Side-chain edits to a minibinder against ribosomal protein bL21

Target, the bacterial large ribosomal subunit protein bL21: MYAIIKTGGKQYRVAEGDVITIEKLEAAAEESVTFDEVLTVVNDGDVKVGAPLVDGAKVTGKVLEHGKAKKILVFKYKAKSNYRRRQGHRQPFTKVRIESIQA

Starting design, a helical minibinder of 69 residues: SAEEEAYEFAEGVLEYAGKYMDAGEYERARNLVLYLLEKAQADGNYYLAFLLNQVWNFVEDLKAEHEHQ

Predicted structure:
């Protein structure tokens, strides 16, 4: 089972036990957080697609640490007709362990 | 360093996914990135997983643009 969540304007594919690095949250280390913006939940053969959010779906996690700024990708994609997107500078991040996906 | 290696690996994944998208195989590009993202999480390489999530978002954006021609 996995979910697609949106936080800090970005999407993340998450499963229980995953450690994700996301846009900095205000919560302190060891605090629980809830991600209410769940776009999709996939459970084996069952797919719930939000319009835009999946009703009643919640993803909970635990803040592990706030990280130092990390280098992010600069998209240098070689194709004449394709859009190239340049991501910004290093930014503060929060590491979160995904503890449960409720759908 | 491990961070430099992860960054270079993710750039390579982006290039490979780009070749699939250039060939119109957007779903194949998406599936490649998701597979490698899952593997990075299983390996505990969370910086690589973070970078691959960025690649996945980029692929999804281009796939959506293609579908909305």
């Amino acid at each position: 089972m996995y979910a697609i969540i949106k936080t800090g304007g970005k999407q993340y594919r998450v499963a229980e036990g995953d450690v994700i690095t996301i846009e900095k949250l205000e919560a302190a280390a060891e605090e629980s957080v809830t991600f209410d913006e769940v776009l999709t939940v996939v459970n084996d053969g069952d797919v719930k697609v939000g319009a835009p959010l999946v009703d009643g779906a919640k993803v909970t996690g635990k803040v592990l640490e706030h990280g130092k700024a990390k280098k992010i990708l600069v998209f240098k994609y070689k194709a004449k007709s394709n859009y190239r997107r340049r991501q910004g500078h290093r930014q503060p991040f929060t590491k979160v362990r995904i503890e449960s996906i409720q759908a | 360093s491990a961070e430099e290696e992860a960054y270079e690996f993710a750039e390579g994944v982006l290039e490979y996914a780009g070749k699939y998208m250039d060939a119109g195989e957007y779903e194949r590009a998406r599936n490649l990135v998701l597979y490698l993202l899952e593997k990075a999480q299983a390996d505990g390489n969370y910086y690589l997983a973070f970078l691959l999530n960025q690649v996945w978002n980029f692929v999804e954006d281009l796939k959506a643009e293609h579908e909305h021609q």

The site lay mostly on β-strands, with some adjoining loops. It drew on target residues from Ile4 to Glu23 and from Ala69 to Lys95, mixing lysines and arginines with aliphatic and aromatic side chains. All structures and binding outcomes here were predicted, and none was measured. Each step edited the incumbent, the best design up to that point, and was compared with it. The first incumbent was the starting design, which could not be placed reliably on the target.

Step 1. Asn53Asp, in binder helix 3, was expected to give a weaker binder and was dropped. It replaced a neutral amide with a carboxylate of similar size. Neither design had a dependable pose, so contacts could not explain the loss.

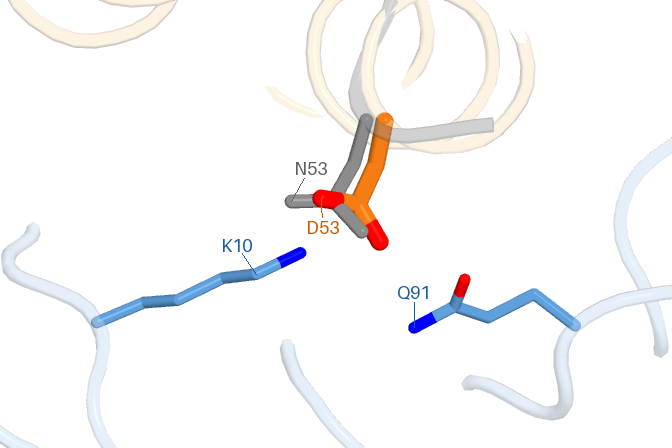
Asn53Asp with the old binder laid onto the new pose, showing the old side chain in gray, the new one in orange, and target Lys10 and Gln91 in blue. Dashes in these pictures mark polar contacts in a single prediction; only those that persist from model to model count as bonds in the text.

Step 2. Asn57Asp, one turn further along helix 3, was disfavored by the calculation. The placement stayed uncertain, and adding negative charge here did not help despite the site's many basic residues.

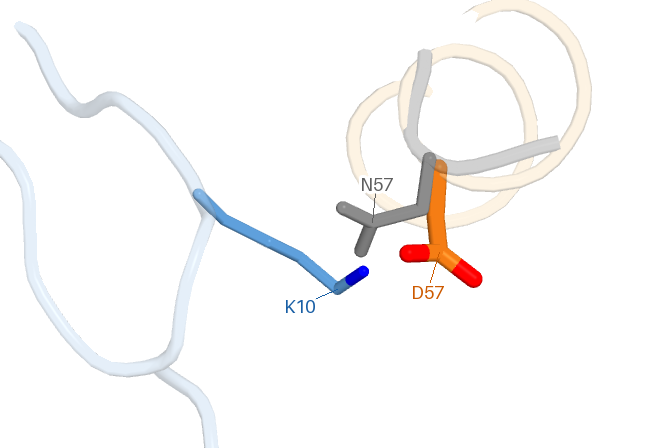
Asn57Asp and target Lys10, with the old binder laid onto the new pose.

Step 3. With Leu14Trp, in helix 1, the modelled interaction was about unchanged. The leucine had no trustworthy contacts for comparison. The tryptophan lay against target Phe75, Lys76 and Tyr77 and hydrogen-bonded to the Lys76 backbone, but these contacts brought no clear advantage, and Leu14 stayed.

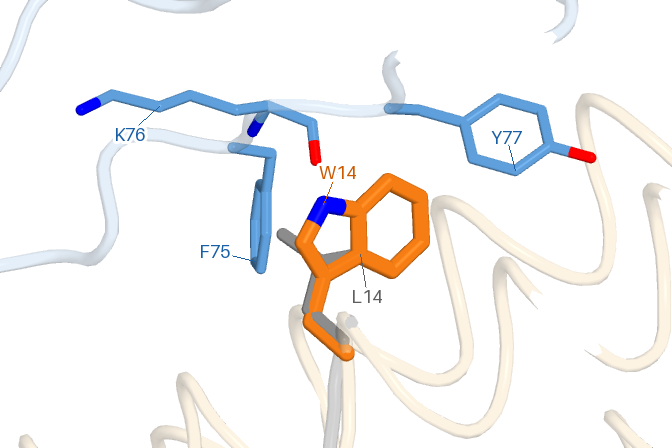
Leu14Trp with target Phe75, Lys76 and Tyr77.

Step 4. Phe50Tyr and Gln54Met, made together in helix 3, were neither favored nor disfavored. One added a hydroxyl to a ring and the other made a polar side chain hydrophobic. The binding mode remained unresolved, and neither was kept.

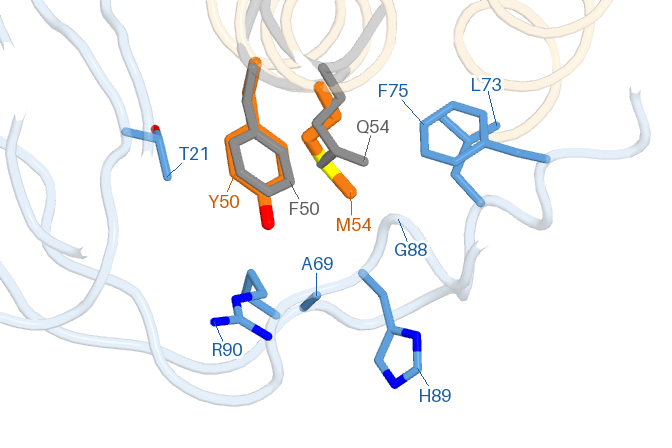
Phe50Tyr and Gln54Met with target residues including Thr21, Ala69, Leu73 and Phe75.

Step 5. Tyr46Phe, in helix 3, left predicted binding much as it was. No credible pose emerged with or without the hydroxyl, and the tyrosine was retained.

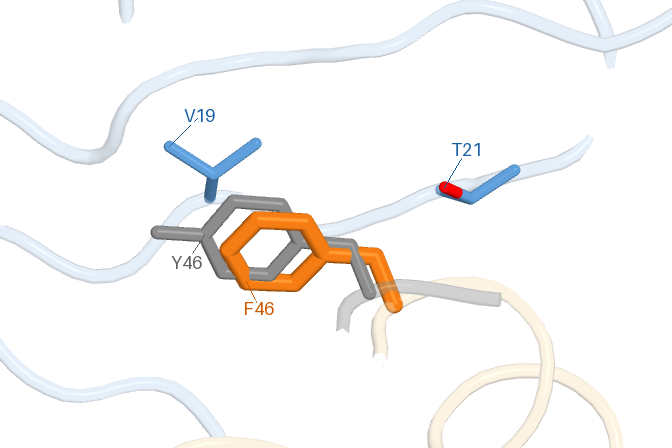
Tyr46Phe with target Val19 and Thr21.

Step 6. Asn57His made the modelled interaction weaker and was discarded. Again there were no reliable contacts to interpret. Since both an acid and an imidazole had fared worse, the small neutral amide appeared to suit this helix 3 position better.

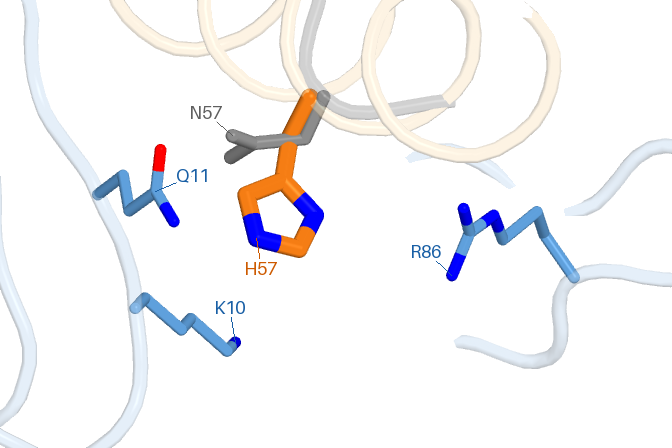
Asn57His with target Lys10, Gln11 and Arg86.

Step 7. Gln41Met in helix 2, combined with Phe50Tyr in helix 3, was expected to bind about as well as the incumbent. Exchanging an amide for a thioether while adding a ring hydroxyl did not settle the pose, and both edits were set aside.

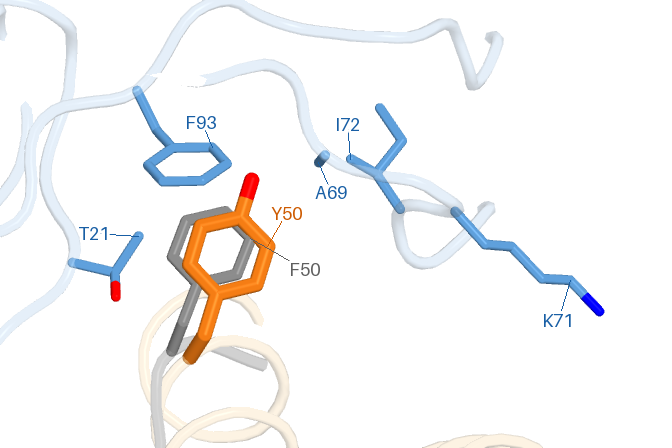
Phe50Tyr, one edit of the pair, with target Thr21, Ala69, Lys71, Ile72 and Phe93.

Step 8. The calculation was indifferent to Leu14Met. A more flexible hydrophobic side chain in helix 1 left the binder's position in doubt, and the starting design remained the incumbent.

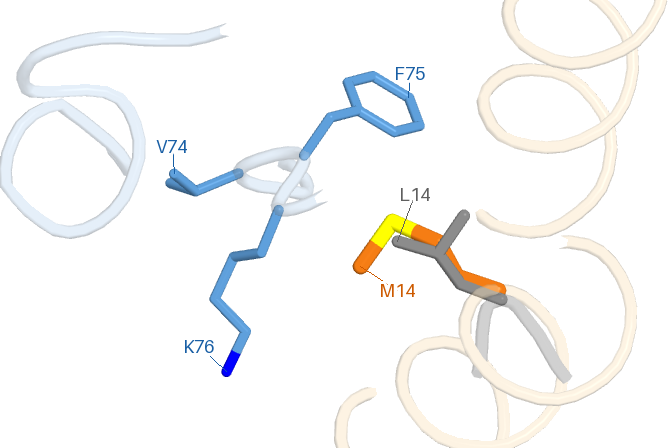
Leu14Met with target Val74, Phe75 and Lys76.

Step 9. Leu51Ser with Val55Ile was expected to be a stronger binder and became the incumbent. A defined pose replaced the uncertain one, with both new residues, a turn apart in helix 3, resting against Ile72 in a target loop. The smaller serine may have made room for Ile72 while the larger isoleucine added hydrophobic contact, but neither edit was tested alone.

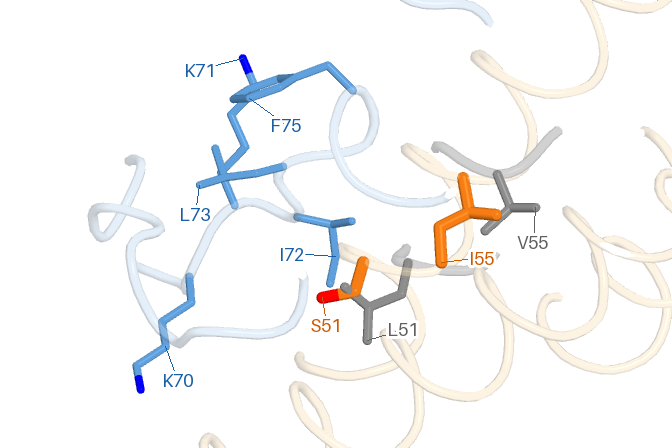
Leu51Ser and Val55Ile with target Lys70, Lys71, Ile72, Leu73 and Phe75.

Step 10. Met21Ile, in helix 1, had little effect on the modelled interaction and was not adopted. Both side chains touched target Tyr77, suggesting that either hydrophobic shape could serve there.

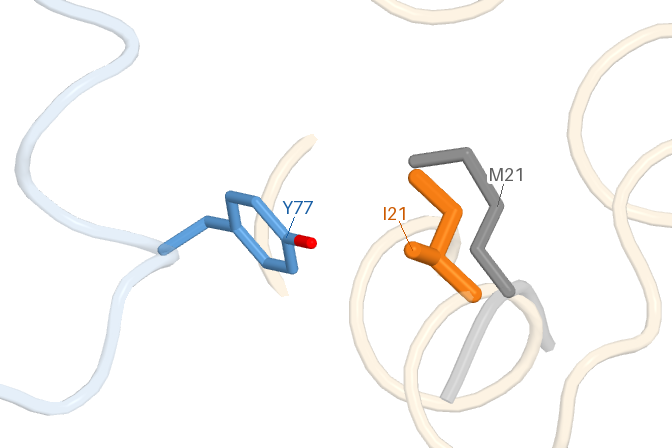
Met21Ile with target Tyr77.

Step 11. Leu14Asp and Trp56Gln together were strongly disfavored by the calculation. In the incumbent, Leu14 in helix 1 contacted target Val74 and Tyr77, while Trp56 in helix 3 covered target Ile4, Gln11 and Tyr12. The variant could no longer be placed with confidence. Making both residues polar probably removed important packing, though their shares of the loss were unknown.

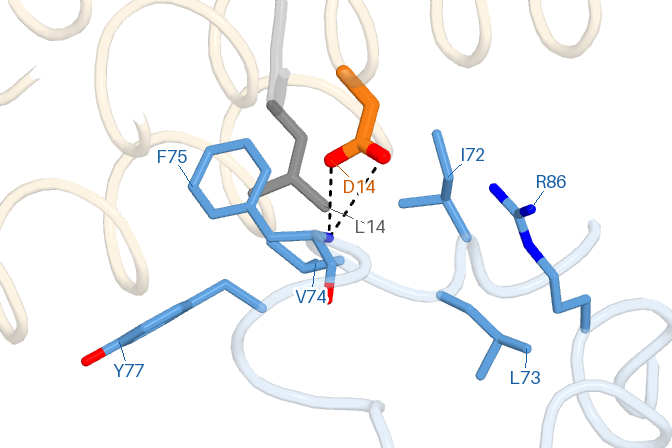
Leu14Asp, one edit of the pair, with target residues including Ile72, Val74, Phe75 and Tyr77.

Step 12. The modelled interaction got weaker with Glu3Tyr. Glu3, near the start of helix 1, had formed a salt bridge with target Arg90 and a hydrogen bond to the target's Lys70 backbone. Tyrosine left the pose uncertain, plausibly because a neutral ring could not replace the charge pairing. Glu3 stayed.

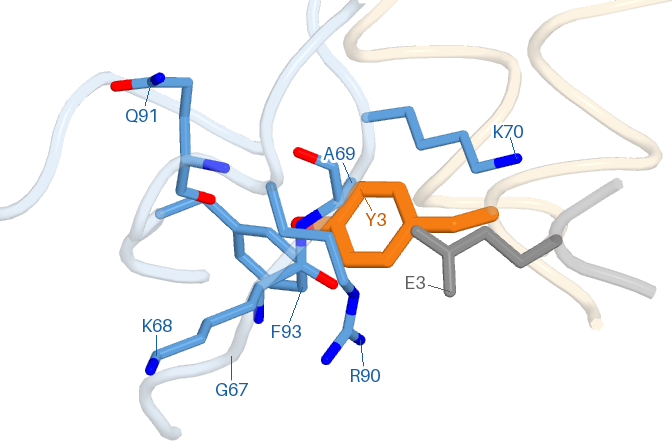
Glu3Tyr with target residues including Ala69, Lys70 and Arg90, the variant laid onto the earlier design's pose.

Step 13. Ala10Lys plus Trp56Tyr was expected to be a much weaker binder. Ala10 in helix 1 had sat against target Ile72, and Trp56 against target Ile4, Gln11 and Tyr12. No dependable pose survived. A long, charged side chain may have fitted poorly beside Ile72, or the smaller ring may have covered too little of Trp56's patch; the pair did not distinguish these explanations.

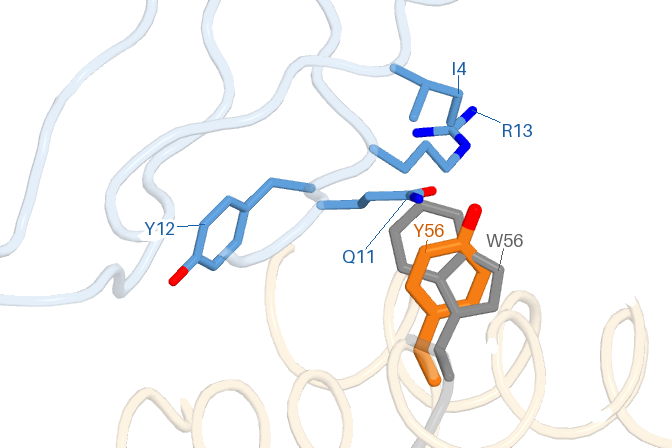
Trp56Tyr, one edit of the pair, with target Ile4, Gln11, Tyr12 and Arg13.

Step 14. Ala10Glu with Ser51Thr was disfavored and was not kept. Binder residue 10 exchanged its contact with target Ile72 for packing and a salt bridge with Arg85, while Thr51 still touched Ile72. Elsewhere, binder Glu3 lost its hydrogen bond to the target's Lys70 backbone, and binder Tyr7 lost contact with Lys70 and Ile72. The new charge pair apparently did not make up for this loosening of helix 1.

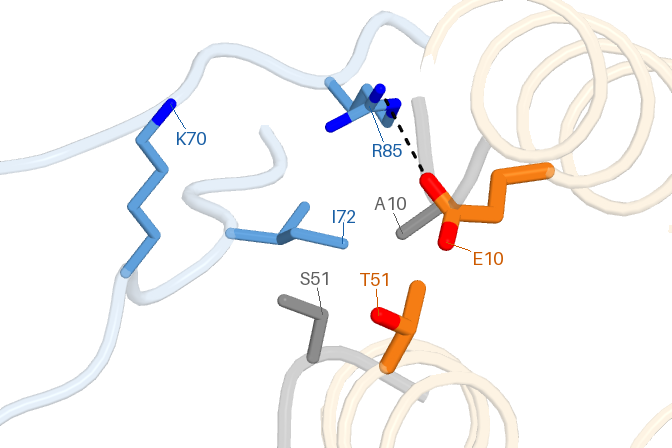
Ala10Glu and Ser51Thr with target Lys70, Ile72 and Arg85.

Step 15. Glu3Arg and Glu4Pro, at the start of helix 1, weakened the modelled interaction. Glu3 had engaged target Arg90 and the Lys70 backbone, whereas Glu4 had only grazed Lys70. The variant's placement was unreliable. Reversing the charge opposite Arg90 was a likely cause, consistent with step 12, although proline could also have disturbed the helix.

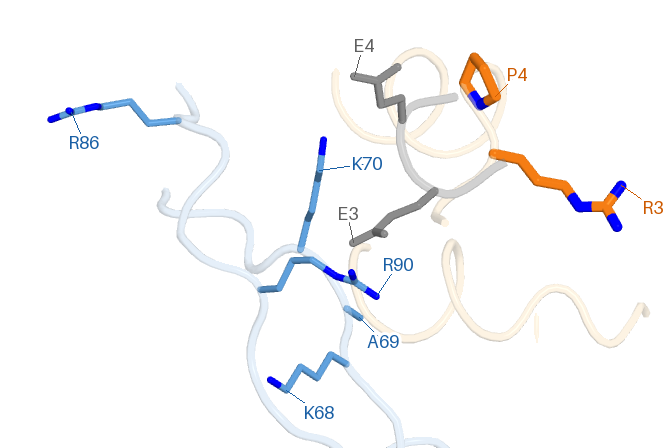
Glu3Arg and Glu4Pro with target residues including Lys70, Arg86 and Arg90.

Step 16. Gln41Arg, in helix 2, was favored by the calculation and was carried forward. The glutamine had only brushed target Val19 and Ile20. The arginine lay against Ile20 and hydrogen-bonded to the backbone of target Arg13, and binder Tyr46 gained contact with target Thr21. Length combined with a hydrogen-bond donor probably mattered, since methionine, which has no such donor, had shown no benefit in a paired edit on the starting design.

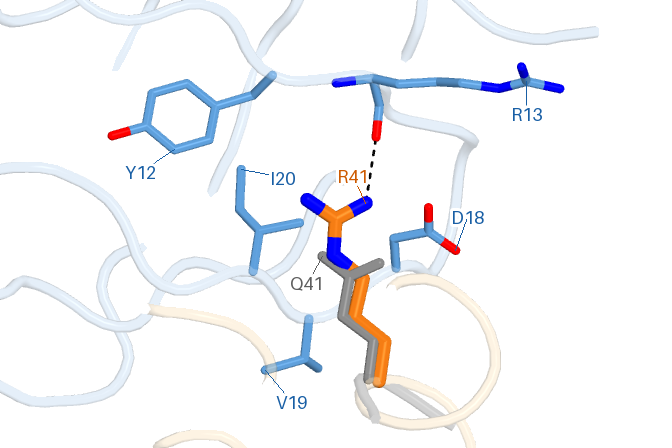
Gln41Arg with target Tyr12, Arg13, Asp18, Val19 and Ile20.

Step 17. With Gln54Glu, in helix 3, the modelled interaction got much stronger, and this variant became the incumbent. The glutamine had rested against target Lys71 and Ile72. The glutamate kept the Lys71 packing and formed salt bridges with target Lys10 and Lys71, which evidently outweighed the like charge of nearby target Glu23. In helix 1, Glu3 gained packing and Glu4 a salt bridge with target Lys70, and Tyr7 reached target Lys71. Binder Leu14, Met21 and Asp22 all lost contact with target Tyr77, which therefore seemed dispensable.

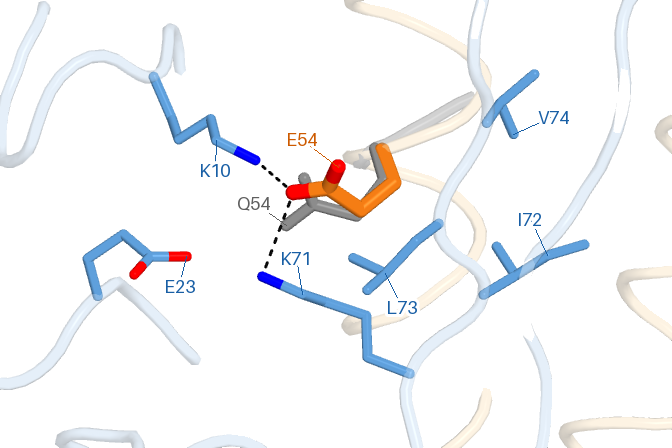
Gln54Glu with target residues including Lys10, Glu23, Lys71 and Ile72.

Step 18. Ile55Met was expected to give a far weaker binder and was rejected. This helix 3 side chain left target Ile72 and met Leu73 and Phe75 instead. Binder Glu3 lost its packing against target Lys70, and binder Glu11 its packing and salt bridge with target Arg85. The compact, branched isoleucine probably seated Ile72 in a way that the flexible methionine could not.

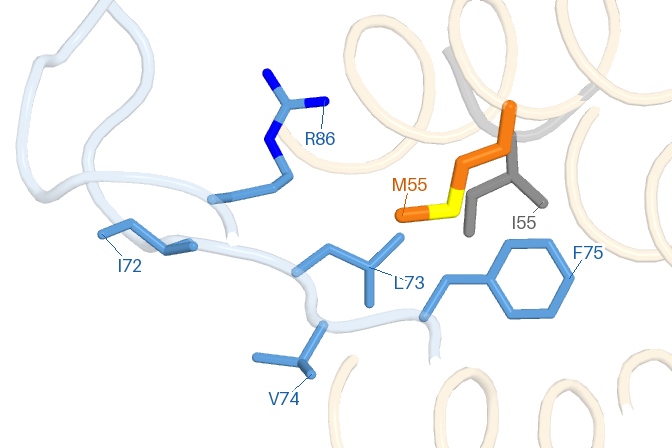
Ile55Met with target Ile72, Leu73, Val74, Phe75 and Arg86.

Step 19. Glu4Asp with Ile55Phe was heavily disfavored by the calculation. The pose shifted, with residue 4 switching its salt bridge from target Lys70 to Lys71 and residue 55 moving from target Ile72 to Leu73 and Phe75. Binder Tyr7 and Glu11 picked up target Leu73, and Glu11 hydrogen-bonded to the Val74 backbone, but binder Glu3 lost its packing on target Ala69 and Lys70 and its backbone hydrogen bond. The resemblance to step 18 pointed to position 55, though the shorter acid may have contributed.

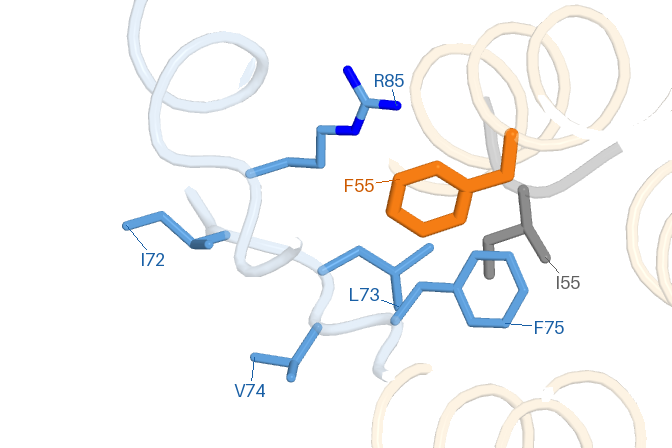
Ile55Phe, one edit of the pair, with target Ile72, Leu73, Val74, Phe75 and Arg85.

The best design was that of step 17, carrying Gln41Arg, Leu51Ser, Gln54Glu and Val55Ile. It had a confidently modelled interface and was expected to be a far stronger binder than the starting design.

Final design: SAEEEAYEFAEGVLEYAGKYMDAGEYERARNLVLYLLEKARADGNYYLAFSLNEIWNFVEDLKAEHEHQ

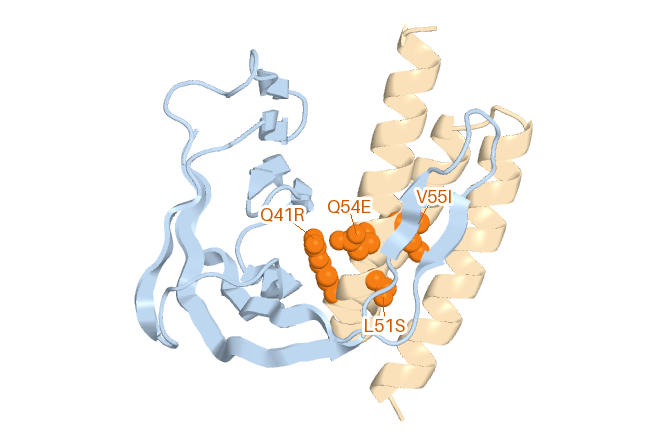
The whole final complex, with the target in pale blue, the binder in pale orange and the side chains that differ from the start as orange spheres.

The predictions favored a close fit around target Ile72, supplied by binder Tyr7, Leu14, Ser51 and Ile55. Serine at 51, which also hydrogen-bonded to the Ile72 backbone, worked in combination with isoleucine at 55. They also favored glutamates facing particular basic residues of the target, above all Glu54 with Lys10 and Lys71. Glu3 paired with Arg90, and Glu4 with Lys70. Glu11, Glu38 and Glu65 met Arg85, Arg13 and Lys76, respectively, but were never varied.

On the target's N-terminal strands, the favored binder offered a long donor, Arg41, to the Arg13 backbone and a large ring, Trp56, to Ile4, Gln11, Tyr12 and Arg13. The neutral amides of Asn53 and Asn57 hydrogen-bonded to the target's Gln11 backbone. Binder Phe50 added aromatic packing around target Thr21 and Phe93, as did Phe58 around Val74, Phe75 and Tyr83.

The calculations argued against methionine at binder position 55, tyrosine at 3 and, on the starting design, aspartate at 53 or 57 and histidine at 57. With less certainty, because the edits came in pairs, they also disfavored phenylalanine at 55, arginine at 3, charged residues at 10 or 14, and smaller side chains at 56. Negative charge was not favored everywhere, and its clearest predicted benefit came where it reached target lysines while the binder stayed packed around Ile72.